# Mutations in a minibinder against bacterial dihydrofolate reductase

The target was a bacterial dihydrofolate reductase.

Target sequence: MNRKFDIVVAHDSNNGIGYANQLAWHLPEDMAFFKQLTMGKHYDHKPNIVIMGRKTYESIPQAFRPLKNRINIVLTQSKFNVSDNDTIIATSIDNALFQANTLIQSGDANQIFCIGGKTVYEAMISNQYCRYLYVTVLNNEYQCDAFFPEYNQIFERINCSEKQTSTSGITYQFQLWQSKQFKTN

Starting binder sequence: MFFTIEDPEQKKIFEKAYKKAEKKAKKEGITFEMIIFAKAFAEFLRTLKRKGLKLDESLKNSLKQ

Computed backbone of the complex, before any changes:
């Protein structure tokens, strides 16, 4: 039984992740990274799972939700009717992980990614099954009203790209962090 | 690759950028595929700008999916 999940996040120099339920920046390099990572390799033709809060799901334009070729699990305790059949509702983190791991055990899915937002990140980052953080750090400060929790004490950085500058002047870097808790063999 | 580059010229540009990024990562001991992809896509966008090419519309839409 391999209960594990990873987190995917882009945050600014002050851990900001958004403003008014939207990203505070436009970074095509991160959009491509997100899509490639969360869709993964389909050598066995099994989709990955993305877990997100209701507000994050609703922030995706309707034409583009659920996120294509990924099993979407939406966390909500309130009544929430989705307009399509490919979205799974979960009432708690434990429920979401249980449903996700059931799909993996039955051979219907591969990896689990938590994709936010603020409340979901806060609840999942200290979970014992959190393995990796895939972090895109924007090296500037943007106007944000939602923030990613501090992670330096419970994760260690194990890989990073060089710093790069987008054509629009945004300086950013991709980083991989591993949970200190998860490293037990 | 899980997103579509329908323009043949841009597809070739990305494939060349990926091969370059892959070789460079190997020399630096970087084996994590997502870092390699990230380097490749950044180089791809820089190359498009140098050539005066705009990101293909189908690729823009693919990034949103």
């Amino acid at each position: 039984m391999n209960r594990k999940f990873d987190i995917v996040v882009a945050h600014d120099s002050n851990n900001g992740i958004g403003y008014a339920n939207q990203l505070a920046w436009h970074l095509p390099e991160d959009m491509a990274f997100f899509k490639q990572l969360t869709m993964g390799k389909h050598y066995d033709h099994k989709p990955n799972i993305v877990i997100m809060g209701r507000k994050t799901y609703e922030s995706i334009p309707q034409a583009f939700r659920p996120l294509k070729n990924r099993i979407n699990i939406v966390l909500t305790q309130s009544k929430f009717n989705v307009s399509d059949n490919d979205t799974i509702i979960a009432t708690s983190i434990d429920n979401a992980l249980f449903q996700a791991n059931t799909l993996i055990q039955s051979g219907d899915a591969n990896q689990i990614f938590c994709i936010g937002g603020k409340t979901v990140y806060e609840a999942m980052i200290s979970n014992q099954y959190c393995r990796y953080l895939y972090v895109t750090v924007l090296n500037n400060e943007y106007q944000c009203d939602a923030f990613f929790p501090e992670y330096n004490q419970i994760f260690e950085r194990i890989n990073c790209s060089e710093k790069q500058t987008s054509t629009s002047g945004i300086t950013y870097q991709f980083q991989l962090w591993q949970s200190k808790q998860f490293k037990t063999n | 690759m899980f997103f579509t580059i329908e323009d043949p010229e841009q597809k070739k540009i990305f494939e060349k950028a990926y091969k370059k990024a892959e070789k460079k990562a190997k020399k630096e001991g970087i084996t994590f595929e997502m870092i390699i992809f990230a380097k490749a896509f950044a180089e791809f966008l820089r190359t498009l700008k140098r050539k005066g090419l705009k990101l293909d519309e189908s690729l823009k839409n693919s990034l949103k999916q």

All structures, and the effect of every mutation on binding, came from computational prediction rather than measurement.

## Candidate 1: K49H

The complex with the binder bearing K49H was predicted to be about as tight as the starting one. Lys49, in the binder's second helix, rested against Thr167 in a target loop, and histidine did the same. This contact apparently did not need a long, positively charged side chain. The starting design remained the template, meaning the best design so far, on which the next candidate was built.

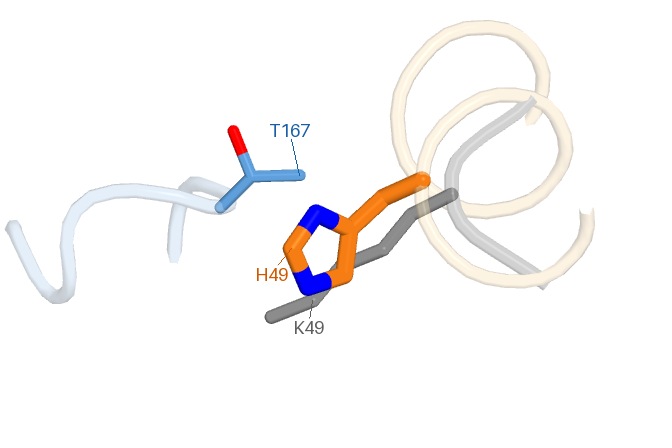
K49H beside target Thr167, with the old side chain in gray, the new one in orange and the target in blue. Each close-up shows one of several predicted models, with close polar atoms joined by dashes; the description keeps to bonds found in a majority of the models.

## Candidate 2: M34I

The predicted interaction between the target and the M34I variant benefited. Met34, in the binder's second helix, lay against Phe33, Gln36 and Leu37 of a target helix. Isoleucine kept these neighbors and also reached target Tyr134, while binder Phe32 lost its contact with that tyrosine. Isoleucine is branched and less flexible than methionine, so it may have covered this largely nonpolar patch at a smaller cost in freedom of movement. M34I entered the template.

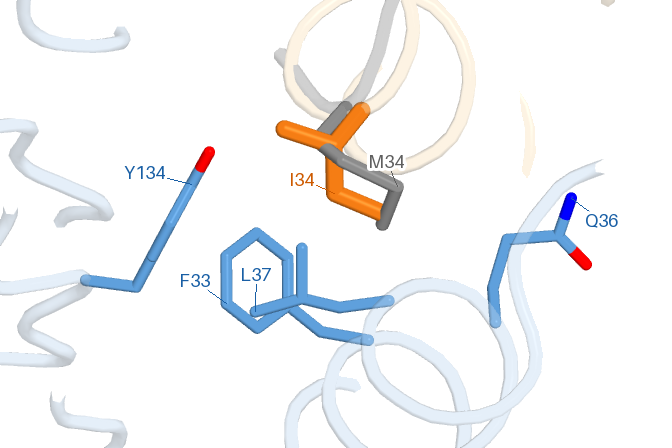
M34I with target Phe33, Gln36, Leu37 and Tyr134.

## Candidate 3: K64H

For the K64H variant, the computed strength of binding stayed about the same. Lys64, in the binder's third helix, leaned on the target's Phe64. Histidine held that contact and added one with target Met31, but touching more of the target brought no evident advantage. The template kept its lysine.

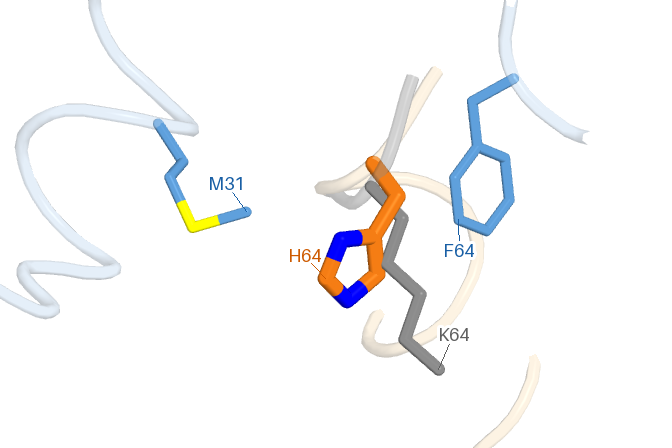
K64H with target Met31 and Phe64.

## Candidate 4: I35F

When I35F was made, predicted recognition of the target improved greatly. In the template, Ile35 of the binder's second helix only grazed target Phe174. Phenylalanine settled against target Phe33 and the strand residues Asn159, Phe174, Gln175 and Leu176. The larger ring probably filled space that isoleucine had left open, burying nonpolar surface beside the target's own aromatic rings. Binder Ile34 lost its contact with target Tyr134, which suggested that this contact was dispensable. I35F was carried forward.

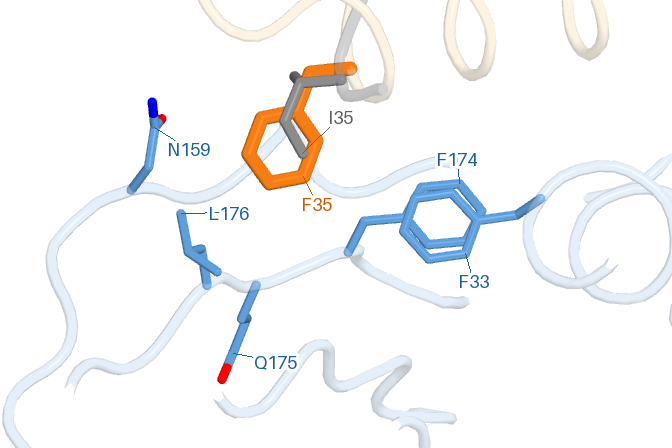
I35F among target Phe33, Asn159, Phe174, Gln175 and Leu176.

## Candidate 5: E28S

Modelled binding to the target was preserved under E28S. Position 28 lay in the binder's first helix, and neither glutamate nor serine made a consistent contact with the target from there. Shortening the side chain and removing its negative charge seemed to matter little at this site. The mutation was not kept.

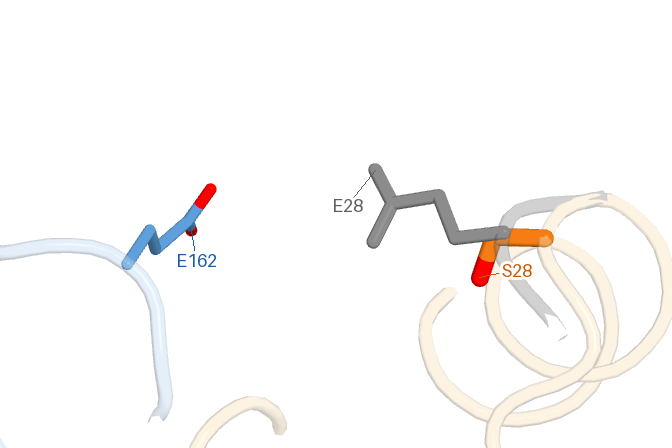
E28S shown with target Glu162.

## Candidate 6: F2H+F32L

As far as binding the target went, F2H+F32L was predicted to be beneficial. Both positions lay in binder loops. Phe2 had touched target Gln36 and Met39. Histidine retained both, formed a backbone hydrogen bond to Gln36, and reached target Gly40, hydrogen bonding to its backbone. Unlike phenylalanine, histidine has ring nitrogens that can pair with exposed peptide groups.

At binder position 32, leucine traded a contact with target Leu176 for one with Asn159, and nearby binder Phe35 gained target Ser161. The polar contacts of His2 offered a plausible explanation, but neither mutation was tested alone, so the credit belonged to the pair. Both joined the template.

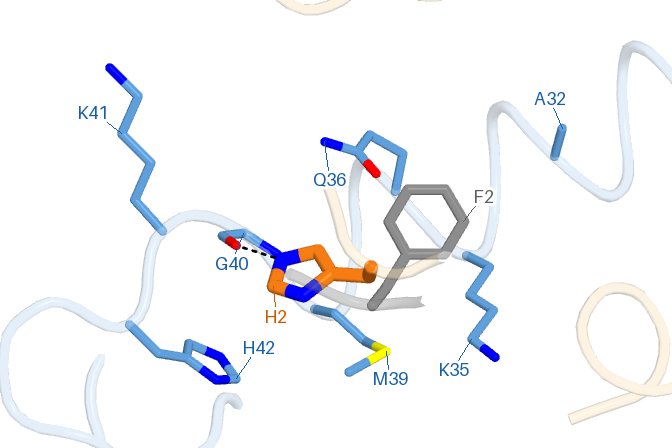
F2H with target Ala32, Lys35, Gln36, Met39, Gly40, Lys41 and His42.

## Candidate 7: K49R

The complex formed with the K49R binder was expected to be about as tight as with the template. Binder Lys49 by now both touched target Thr167 and donated a hydrogen bond to its backbone. Arginine, another long, positively charged donor, reproduced both interactions and appeared to be an even exchange. The template was unchanged.

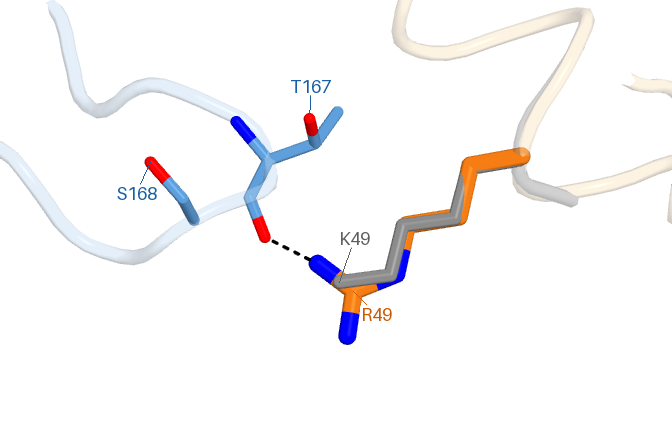
K49R with target Thr167 and Ser168.

## Candidate 8: F3L

The modelled interaction between the target and the F3L variant benefited. Phe3, in the binder's N-terminal loop, had pressed against Ala32 and Lys35 of the target helix, whereas leucine only brushed them. The contacts did not explain the gain. A smaller side chain may have let the loop sit more comfortably, but that was conjecture. F3L became part of the template.

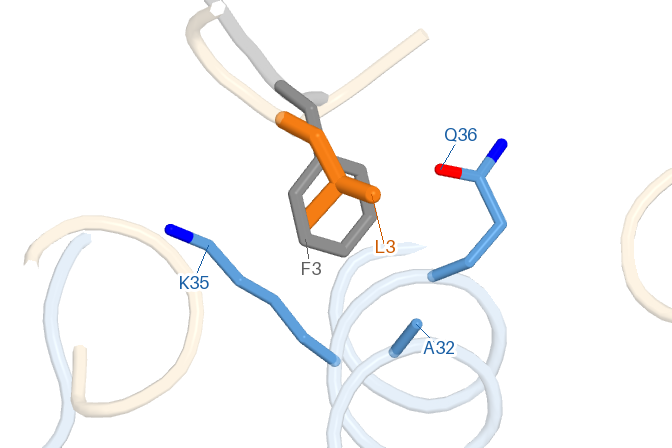
F3L with target Ala32, Lys35 and Gln36.

## Candidate 9: K64M

For the K64M variant, the predicted strength of binding held steady. Methionine lay against the target's Phe64, just as the binder's lysine had. Since methionine resembles the nonpolar stem of lysine without its charged tip, the charge probably contributed little here. The template retained Lys64.

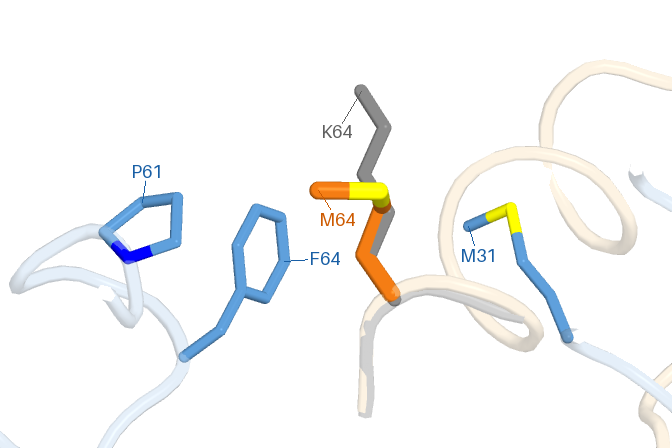
K64M with target Met31, Pro61 and Phe64.

## Candidate 10: F41Y

When F41Y was made, computed recognition of the target deteriorated. Phe41, in the binder's second helix, sat against target Glu29 and Ala32, and tyrosine kept both contacts. Elsewhere, however, binder Ser62 lost a hydrogen bond to target Lys35. The added hydroxyl gained no hydrogen bond with the target, so it may have been costly to shield from water or may have nudged the neighboring interface. Phenylalanine stayed in the template.

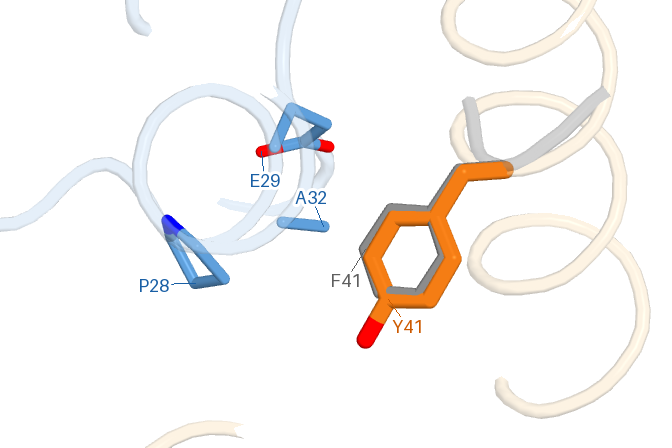
F41Y with target Pro28, Glu29 and Ala32.

## Candidate 11: K49Q+K64M

Binding to the target under K49Q+K64M was predicted to be preserved. Binder Gln49 maintained the contact with target Thr167 and the hydrogen bond to its backbone, showing that a neutral donor could take the place of lysine. Binder Met64 touched target Pro61 as well as Phe64. Removing both positive charges had little apparent effect, in line with the earlier tolerance of these positions. Neither mutation was adopted.

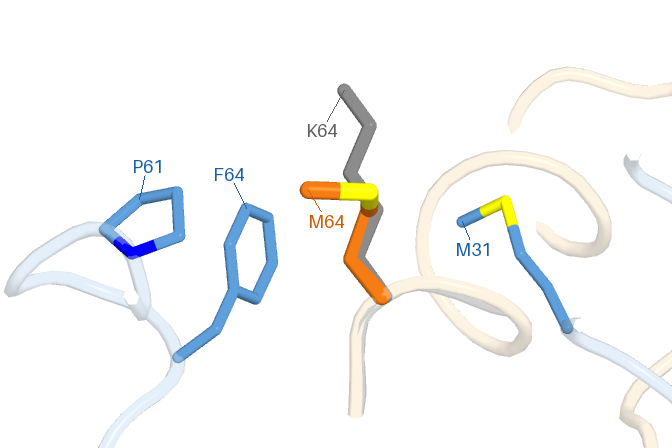
The K64M mutation of this pair, with target Met31, Pro61 and Phe64.

## Candidate 12: I34K+R46L

For predicted binding to the target, I34K+R46L was strongly detrimental. Both mutations fell in the binder's second helix. Ile34 had covered target Phe33, Gln36 and Leu37, but lysine kept only Leu37. Binder Arg46 had hydrogen bonded to target Gln164, whereas leucine could not and merely skimmed Thr165 and Thr167.

New contacts appeared from binder His2, Leu32 and Ala38 to target Tyr43, Leu176 and Phe33, respectively, but did not compensate. Placing a charge on a nonpolar patch and removing a polar link were both plausible causes, and this candidate could not separate them. The pair was discarded.

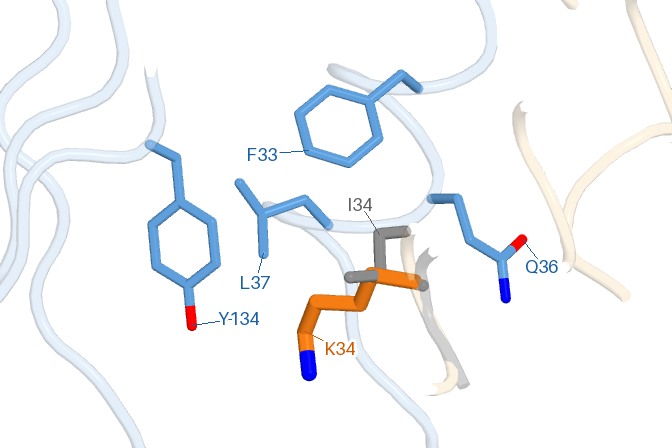
I34K with target Phe33, Gln36, Leu37 and Tyr134.

## Candidate 13: A42N

The complex with the binder bearing A42N was predicted to be far looser than with the template. Ala42, in the binder's second helix, made only glancing contact with target Glu29, Gln164 and Tyr172. Asparagine pressed on Gln164 and hydrogen bonded to Tyr172, while binder Arg46 gained a hydrogen bond to the backbone of target Thr165.

These added contacts did not account for the loss. The site may have had room only for a small side chain, and asparagine also favors helices much less than alanine does. The template kept Ala42.

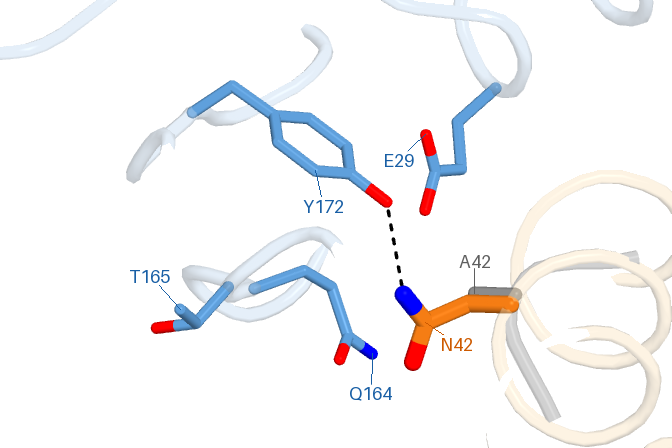
A42N with target Glu29, Gln164, Thr165 and Tyr172.

## Candidate 14: F37L+K39R

The computed interaction between the target and the F37L+K39R variant suffered greatly. Phe37, in the binder's second helix, had lain across target Ala32 and Gln36, while leucine scarcely reached Gln36. At binder position 39, arginine preserved the lysine's salt bridge to target Glu162 and also rested against that residue. The lost aromatic packing seemed the likelier cause, although neither mutation was tested separately. Both were left out of the template.

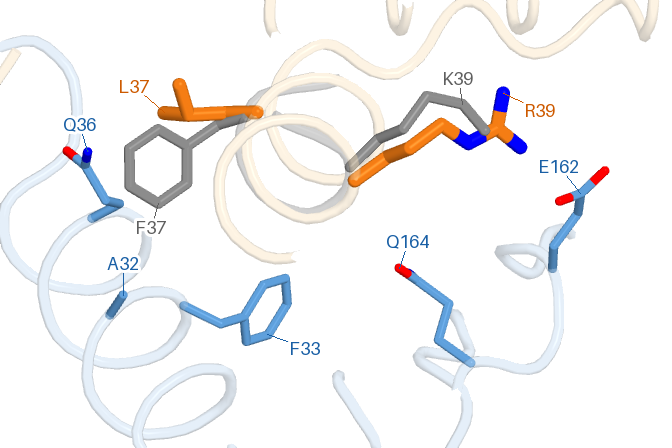
F37L+K39R with target Ala32, Phe33, Gln36, Glu162 and Gln164.

## Candidate 15: Q65F

For the Q65F variant, the predicted strength of binding shrank. Gln65, the binder's last residue, had touched target Phe64 and Lys68 and made a backbone hydrogen bond to Arg70. Phenylalanine kept that bond and the Phe64 contact, but exchanged Lys68 for target Ile60, Pro61 and Leu67. Meanwhile, binder Ser62 lost a hydrogen bond to target Lys35, as it had with F41Y. Seating the ring among these nonpolar residues may have pulled the binder's tail from a more favorable position. The mutation was dropped.

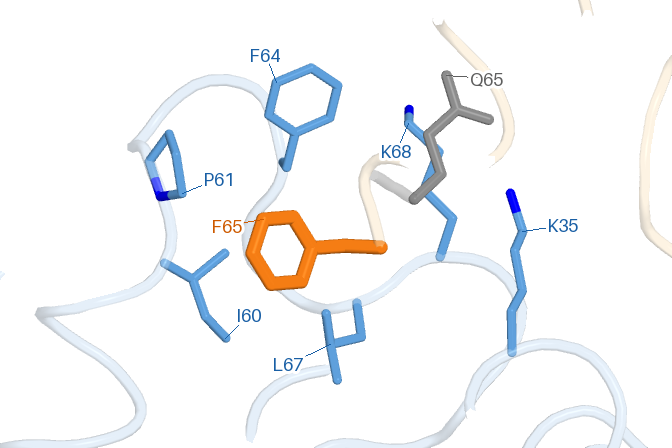
Q65F with target Lys35, Ile60, Pro61, Phe64, Leu67 and Lys68.

## Candidate 16: L63Q

When L63Q was made, modelled recognition of the target deteriorated sharply. Leu63, in the binder's third helix, had nestled against target Met31 and Ala32. Glutamine left that patch and only lightly touched target Pro61 and Phe64, and the binder shifted on the target. Binder Ser62 lost its backbone hydrogen bond to target Lys35, and binder Lys64 and Gln65 both lost contact with target Phe64. Leucine probably served as a hydrophobic anchor for this whole segment, a role that a polar amide could not fill. The template kept Leu63.

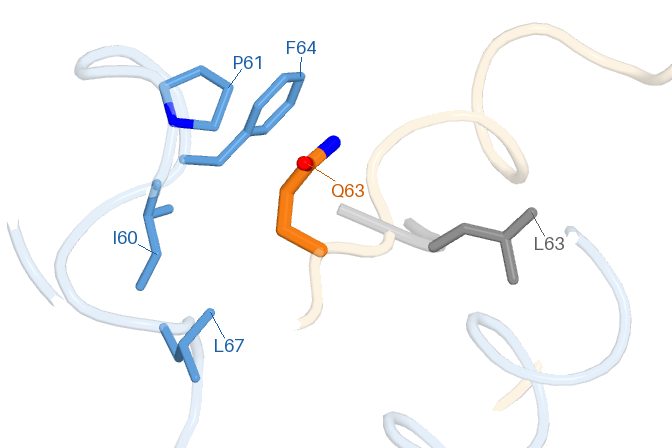
L63Q with target Ile60, Pro61, Phe64 and Leu67, with the old binder superimposed on the new pose.

## The final design

The best design was the template established by candidate 8. It carried F2H+F3L+F32L+M34I+I35F and was predicted to bind far better than the starting binder, with a confidently modelled interface.

Final binder sequence: MHLTIEDPEQKKIFEKAYKKAEKKAKKEGITLEIFIFAKAFAEFLRTLKRKGLKLDESLKNSLKQ

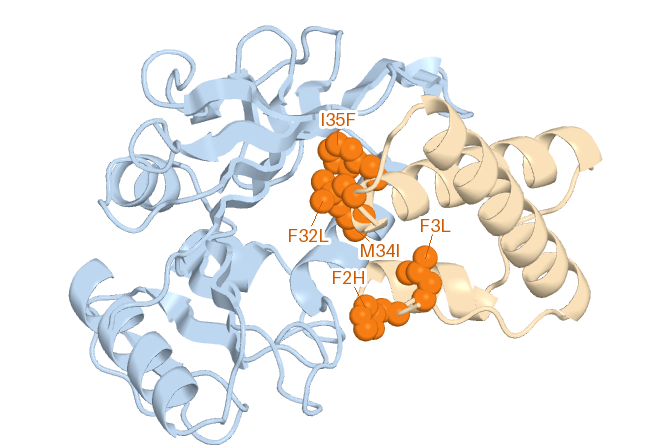
The whole final complex, with the target in pale blue, the binder in pale orange and the side chains that differ from the start as orange spheres.

## What this target wanted from a binder

The predictions favored a hydrophobic face on the binder's second helix. The largest gain came from phenylalanine at position 35, spanning target Phe33 and the strand surface around Asn159 and Phe174. Isoleucine suited binder position 34, beside target Phe33 and Leu37. Binder Phe37 and Phe41 covered the target helix around Ala32, and nonpolar Leu63 appeared to hold the third helix against target Met31 and Ala32. In the binder's loops, the predictions preferred leucine at position 3, and His2 together with Leu32, to the original phenylalanines.

The favored design also kept polar links from binder Lys39 to target Glu162, Arg46 to target Gln164, Ser62 to target Lys35, and Gln65 to target Arg70, although their separate contributions were not established. Binder positions 28, 49 and 64 accepted every replacement tried, without gain.

The predictions argued against polar groups on the packing face, whether tyrosine at binder position 41, asparagine in place of the small Ala42, or glutamine at 63, and against phenylalanine at 65. They also strongly disfavored I34K+R46L and F37L+K39R as pairs. Extra contacts alone were a poor guide: predicted binding fared best when a side chain suited its site and left the main anchors in place.